Nanobody variants against a RelE/ParE family toxin

The target was a type II toxin-antitoxin system RelE/ParE family toxin from Verrucomicrobiae.

Target sequence: MAASVIFHHLVQKDVNGVLRYYADEVVEALAGLFYNALLRSVDRALTNPQHFHFLRDPVRRANIPKFPYHFLYRETPHGIRILVLRHHKRHPLFGMRRK

Starting nanobody, numbered sequentially along the chain: QVQLVESGGALVQPGGSLRLSCAASGFTSRFSIMRWYRQAPGKEREWVAYIYVFAGFTSYEDSVKGRFTISRDDARNTVYLQMNSLKPEDTAVYYCAKSDGPLSDGSDYSWGQGTQVTVSS

In silico complex, binder last:
């Protein structure tokens, strides 16, 4: 049985916002580096959902190496569900109501 | 192993339209960055458009803005380039590419074999 990643429907908008910021305000190459780093971190969380520490049970926080962003996720019977992508300094309640 | 296969290239008259396809095989990646490049005879390969597949974030080279549209079909692992209002200057071999590595300078892209588009008056 293959493990799966489910995204809260607003996560695409979260990611799009960061990509737009890097591509418009810095350079497309940095947006690409961020996107690849995000994908690697999602893969790590999917491969071992318990790898990252709880922010608040059952929600875990996965930092994206070398970027000031993290995502929150919870384990599901068949993989993980990603709830939000946000900046480390974003208001700590941002995305906490997402299911 | 990623294999990319372009199709849809043809000879068309100026003002015509074509849809190019880039079918991916050997991988599932909703998170890929898929790109179209083109190379006209005697010129360097140039970027045309990209899509960050998961986020739907797209961008276009200035000369094709408003005429070309990149899109995806997640069910078929296929990216499209819809080309409208074609001009003789659009004549080129069109390549699709996929970025999978940490480098974005093209050295770690996976490339297709290319498909010929000819726009002649």
């Amino acid at each position: 049985m293959a493990a799966s990643v489910i995204f809260h429907h607003l996560v695409q908008k979260d990611v799009n916002g960061v990509l737009r910021y890097y591509a418009d305000e810095v350079v497309e190459a940095l947006a690409g580096l961020f996107y690849n780093a995000l994908l690697r971190s999602v893969d790590r969380a999917l491969t071992n959902p318990q790898h990252f520490h709880f922010l608040r049970d059952p929600v875990r926080r996965a930092n994206i190496p070398k970027f000031p962003y993290h995502f929150l996720y919870r384990e599901t019977p068949h993989g993980i569900r990603i709830l939000v992508l946000r900046h480390h300094k974003r208001h700590p309640l941002f995305g906490m109501r997402r299911k | 192993q990623v294999q990319l296969v372009e199709s849809g290239g043809a000879l068309v008259q100026p003002g015509g339209s074509l849809r190019l396809s880039c079918a991916a095989s050997g991988f599932t990646s909703r998170f890929s960055i898929m790109r179209w490049y083109r190379q006209a005879p005697g010129k360097e390969r140039e970027w045309v458009a990209y899509i960050y597949v998961f986020a739907g974030f797209t961008s276009y080279e200035d000369s094709v803005k408003g005429r070309f549209t990149i899109s995806r079909d997640d069910a078929r692992n296929t990216v499209y380039l819809q080309m409208n209002s074609l001009k003789p200057e659009d004549t080129a071999v069109y390549y699709c590419a996929k970025s999978d590595g940490p480098l974005s300078d093209g050295s770690d892209y996976s490339w297709g074999q290319g498909t010929q588009v000819t726009v002649s008056s």

All structures were predicted, and each effect was derived by comparing computed interfaces rather than by measurement.

The first design carried Y52H+G56Y in the binder's CDR2. Y52 had packed against target L19, A31, G32 and Y35 and hydrogen-bonded to E28 and the G32 backbone, while G56 had grazed target N16. Against the starting nanobody, the initial reference, this design was predicted to bind far more weakly. No reliable pose emerged; lost tyrosine contacts or crowding at position 56 could have been responsible.

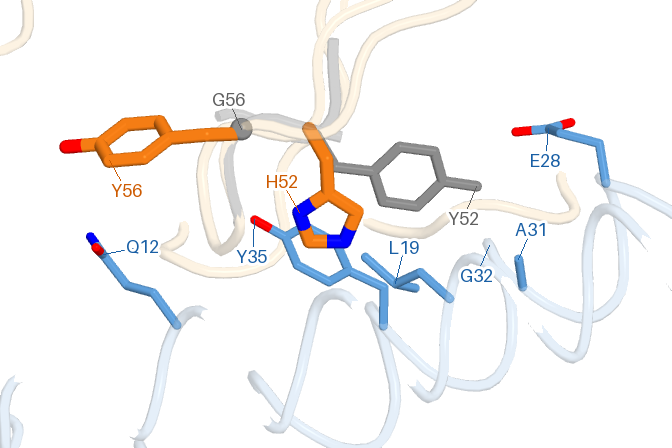
Y52H+G56Y overlaid on the reference pose near target L19, E28 and Y35, with old side chains gray, new ones orange and target residues blue. Each close-up shows one of several predicted models, with close polar atoms joined by dashes; the text counts only contacts that most of the models share.

I33V shortened a CDR1 residue that had rested against target Y35. The mutation greatly weakened predicted binding. The nanobody could not be placed with confidence, suggesting that even one methyl group mattered to this packing.

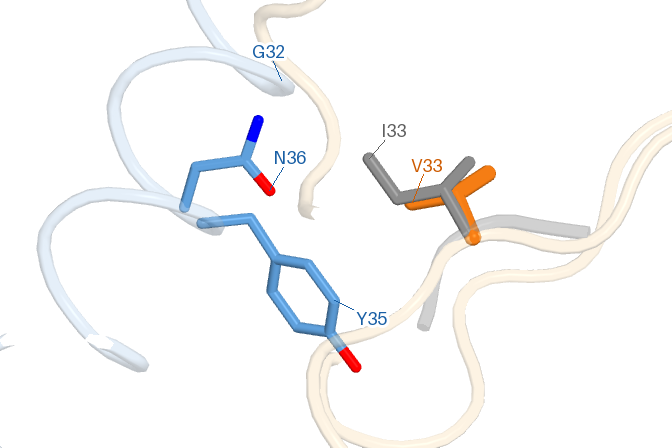
I33V overlaid on the reference pose near target G32, Y35 and N36.

F31Y+F57M altered two binder phenylalanines. F31 had contacted target F7 and L39, with a backbone hydrogen bond to Y35, and F57 had lain against target L19, R20 and A23. The design was expected to come out far ahead, and it became the reference. Both new residues kept those contacts, while binder Y52 gained a hydrogen bond to the target E28 backbone and binder F54 gained packing against target Y35. Flexible methionine may have fitted the helix surface better, but neither mutation was isolated.

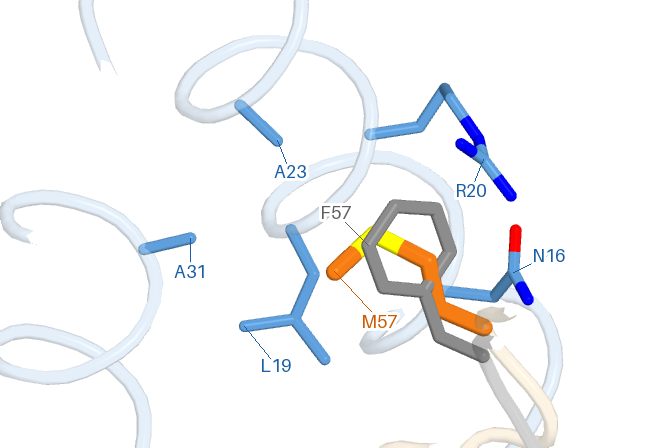
F57M beside target L19, R20 and A23.

R30I+V53A changed residues in CDR1 and CDR2 that had only brushed target Y35. The modelled effect was to weaken binding greatly. Both replacements remained just as peripheral, so the contacts did not explain the loss.

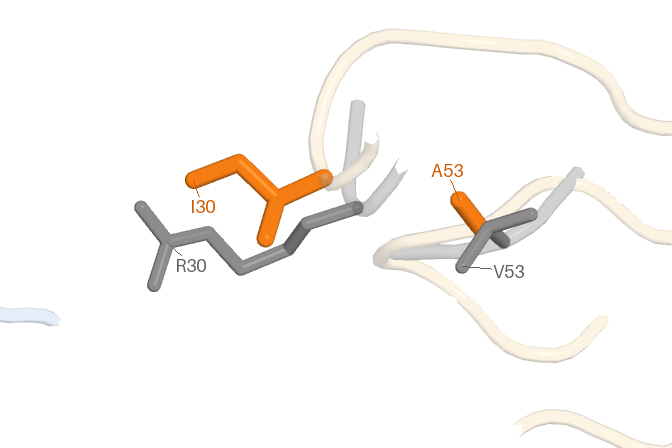
R30I+V53A, with no target residue near enough to draw.

V53L enlarged the same CDR2 valine at the fringe of target Y35. Relative to the reference, this design was predicted to bind more weakly. L53 made no stable target contact, binder Y52 lost target A31 and its bond to the E28 backbone, and binder F54 lost target V11. Valine may have helped to position its two aromatic neighbours.

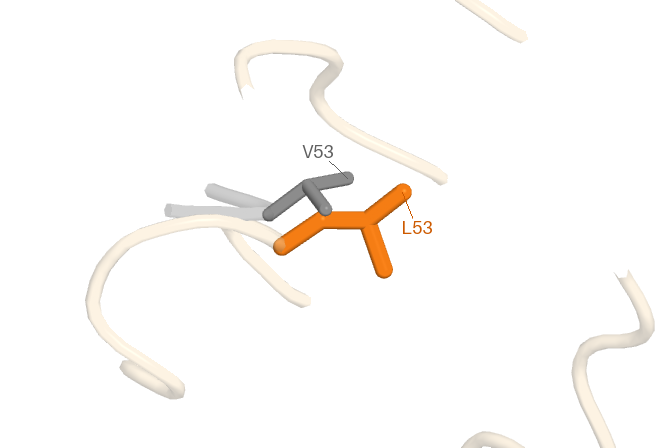
V53L, with no target residue near enough to draw.

R35Y replaced the CDR1 arginine that had formed a salt bridge with target E28. This mutation sharply reduced computed binding. No dependable pose was obtained, plausibly because tyrosine could not supply the complementary positive charge.

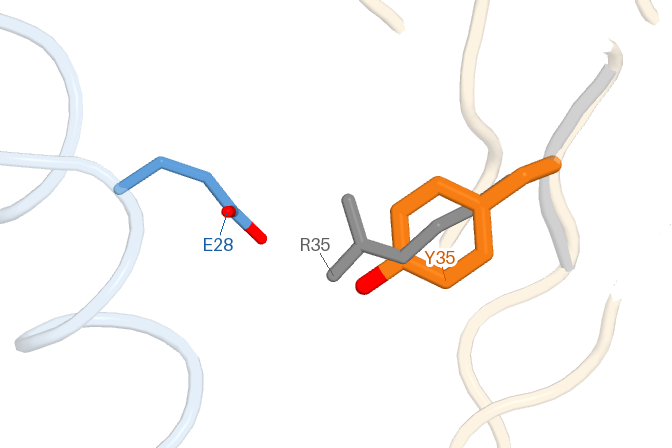
R35Y overlaid on the reference pose near target E28.

S29F placed an aromatic ring at a CDR1 position with no persistent target contact. The design was predicted to finish ahead of the reference and was carried forward. F29 made no persistent contact either, leaving the gain unexplained, although an effect on loop conformation was possible.

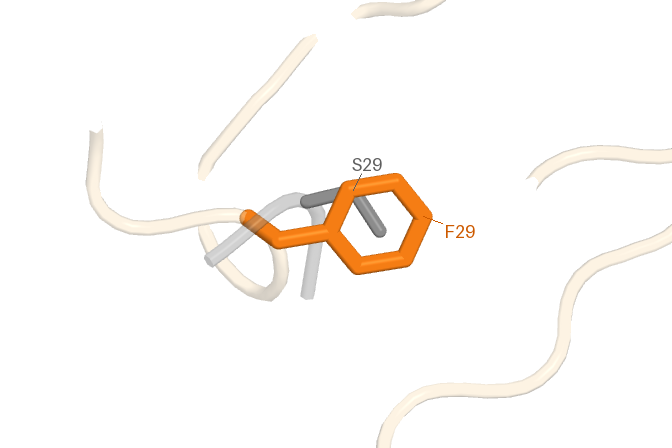
S29F, with no target residue near enough to draw.

Y52F+S104A removed two binder hydroxyl groups. Y52 and the CDR3 residue S104 had both hydrogen-bonded to target E28, and Y52 also to the target backbone at E28 and G32. The predicted effect was a large loss of binding. F52 retained most of the ring packing and A104 touched target E28, but those hydrogen bonds disappeared. Their loss was the likely cause, though this design could not apportion it between the mutations.

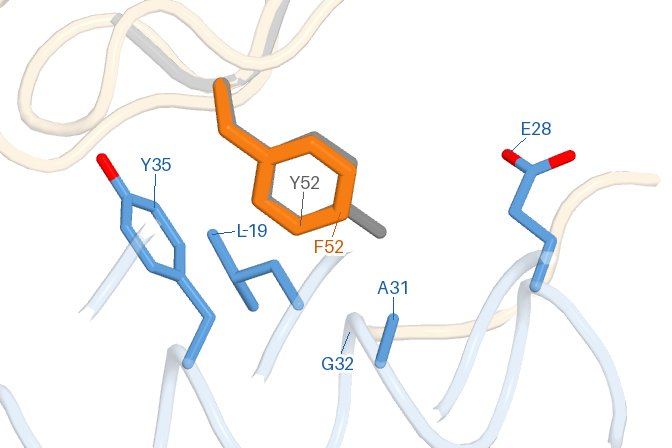
Y52F among target L19, E28, G32 and Y35.

S32D+Y50D introduced two carboxylates into the binder. S32 had skimmed target Y35, and Y50 had packed against target E28. Compared with the reference, the design was computed to bind far more weakly. D32 stayed marginal, whereas D50 lay close to the equally negative target E28, suggesting repulsion. Hydrogen bonds from binder Y52 to the target E28 backbone and from the binder A55 backbone to target N16 were also lost.

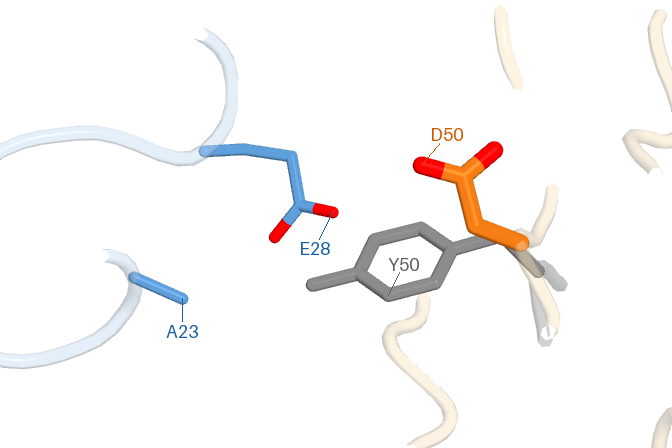
Y50D near target A23 and E28.

Y31L replaced the CDR1 ring lying against target F7 and L39 with an aliphatic side chain. The mutation strengthened predicted binding and entered the reference. L31 kept both contacts and made a backbone hydrogen bond to target Y35, seen intermittently with tyrosine. Leucine may have fitted this hydrophobic patch better, although binder Y52 and F54 each gave up a hydrogen bond and Y52 no longer touched target A31.

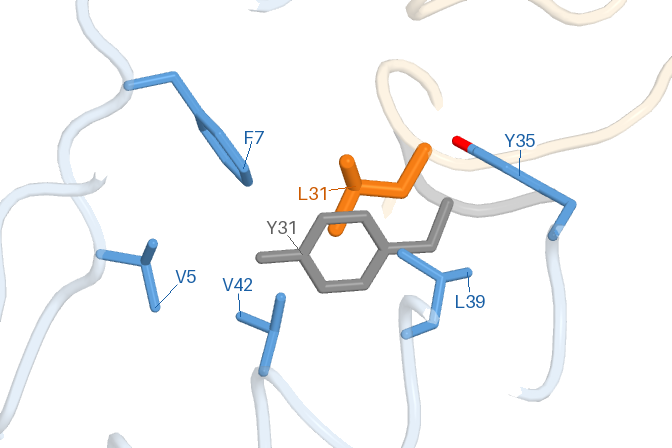
Y31L beside target F7, Y35 and L39.

A55S added a hydroxyl to a CDR2 residue that had packed against target V15 and N16 and bonded to N16 through its backbone. The design was expected to fall far behind the reference. S55 kept the packing but bonded to target N16 through its side chain instead. That bond may not have repaid the cost of fitting a larger, polar group beside target V15.

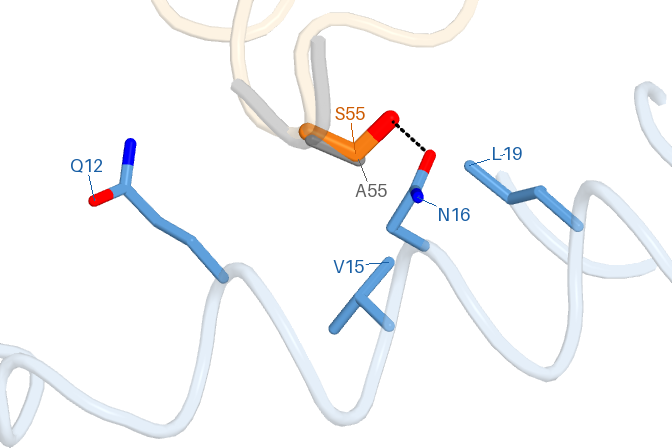
A55S beside target V15 and N16.

R35I+A55T changed both the binder's salt-bridge partner for target E28 and the alanine against target V15 and N16. In the model, the pair weakened binding greatly. I35 made no lasting contact, and binder Y52 lost its hold on target E28 and its packing against G32. T55 bonded to target N16 through its side chain and also reached L19. Lost charge pairing and added bulk could both have contributed.

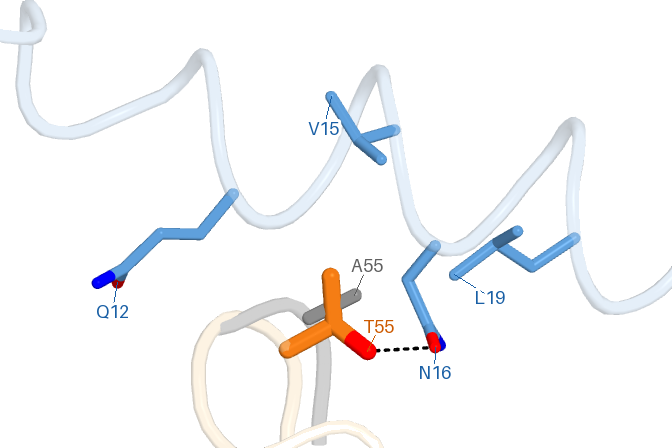
A55T beside target V15, N16 and L19.

Y52F was then made alone, removing the hydroxyl from the residue that had bonded to target E28 and the G32 backbone. Versus the reference, the design was predicted to bind much more weakly. F52 packed against target L19, A31, G32 and Y35 without either bond, and backbone bonds from binder L31 to target Y35 and binder T58 to target R20 also vanished. The hydroxyl therefore appeared important even with binder S104 intact.

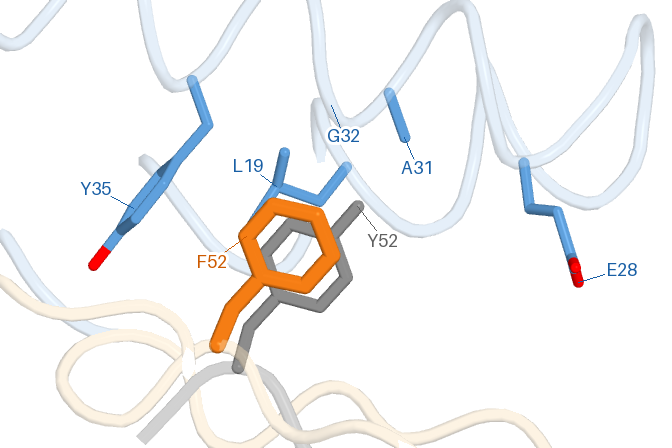
Y52F among target L19, E28, A31, G32 and Y35.

A55I put a branched hydrophobic residue where the binder's alanine had met target V15 and N16. This mutation severely weakened modelled binding. No trustworthy pose resulted. Together with the serine and threonine designs, this suggested a site with little room beyond a methyl group, regardless of polarity.

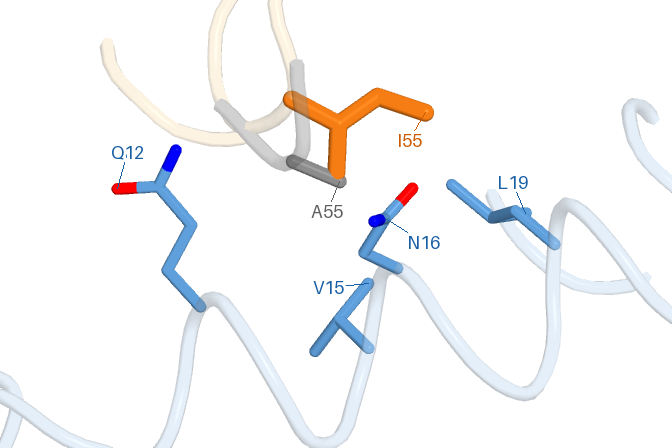
A55I near target V15, N16 and L19.

T58D changed a CDR2 residue whose backbone had hydrogen-bonded to target R20. The design was predicted to come out about level with the reference, which was retained. D58 kept the bond and added a salt bridge to the same arginine, a gain perhaps offset by the cost of desolvating the charges.

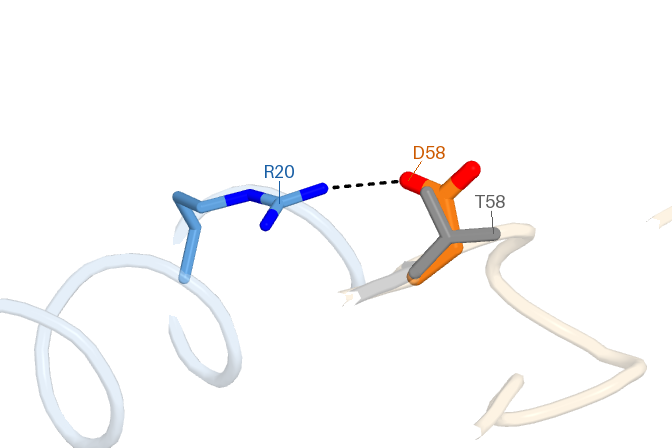
T58D beside target R20.

Y52Q substituted a flexible amide for the binder tyrosine that had packed against target L19, E28, G32 and Y35 and bonded to E28 and G32. Its computed effect was to weaken binding greatly. The pose became uncertain, suggesting that hydrogen-bonding capacity without the ring's shape and reach was insufficient.

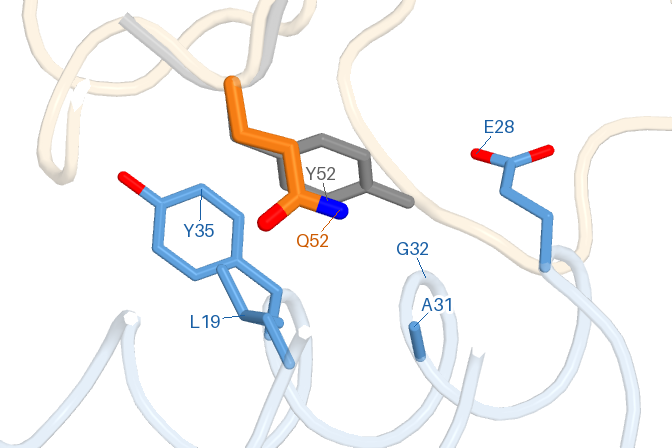
Y52Q overlaid on the reference pose near target L19, E28, G32 and Y35.

The best design overall carried S29F+F31L+F57M relative to the start. It had a confidently modelled interface and was predicted to bind far better than the starting nanobody.

Final sequence: QVQLVESGGALVQPGGSLRLSCAASGFTFRLSIMRWYRQAPGKEREWVAYIYVFAGMTSYEDSVKGRFTISRDDARNTVYLQMNSLKPEDTAVYYCAKSDGPLSDGSDYSWGQGTQVTVSS

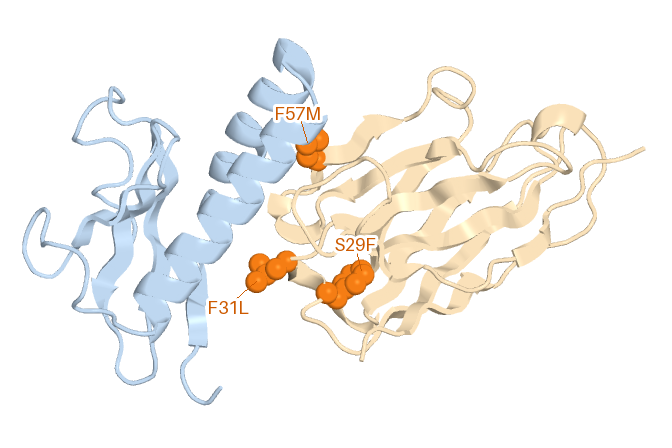
The final complex, with the target pale blue, the binder pale orange and side chains that differ from the start as orange spheres.

Overall, the predictions favored a binder that combined close hydrophobic packing on the target's helices with polar partners for target E28. Around that glutamate, they favored the binder's positive R35 and both the ring and hydroxyl of Y52; Y50 and S104 also contacted it but were changed only in paired mutations. For packing, they favored binder L31 against target F7 and L39, binder I33 against target Y35, and the small binder A55 against target V15 and N16. Binder M57 covered target L19 and R20, though its benefit was not isolated, and binder F54, never varied, covered target F7, V11, Q12 and V15. Binder F29 and V53 were preferred despite little direct contact. The predictions disfavored losing the binder's charge at 35, replacing Y52, shortening I33, enlarging A55 and, probably, placing an acid beside target E28, while an extra salt bridge to target R20 brought no evident advantage.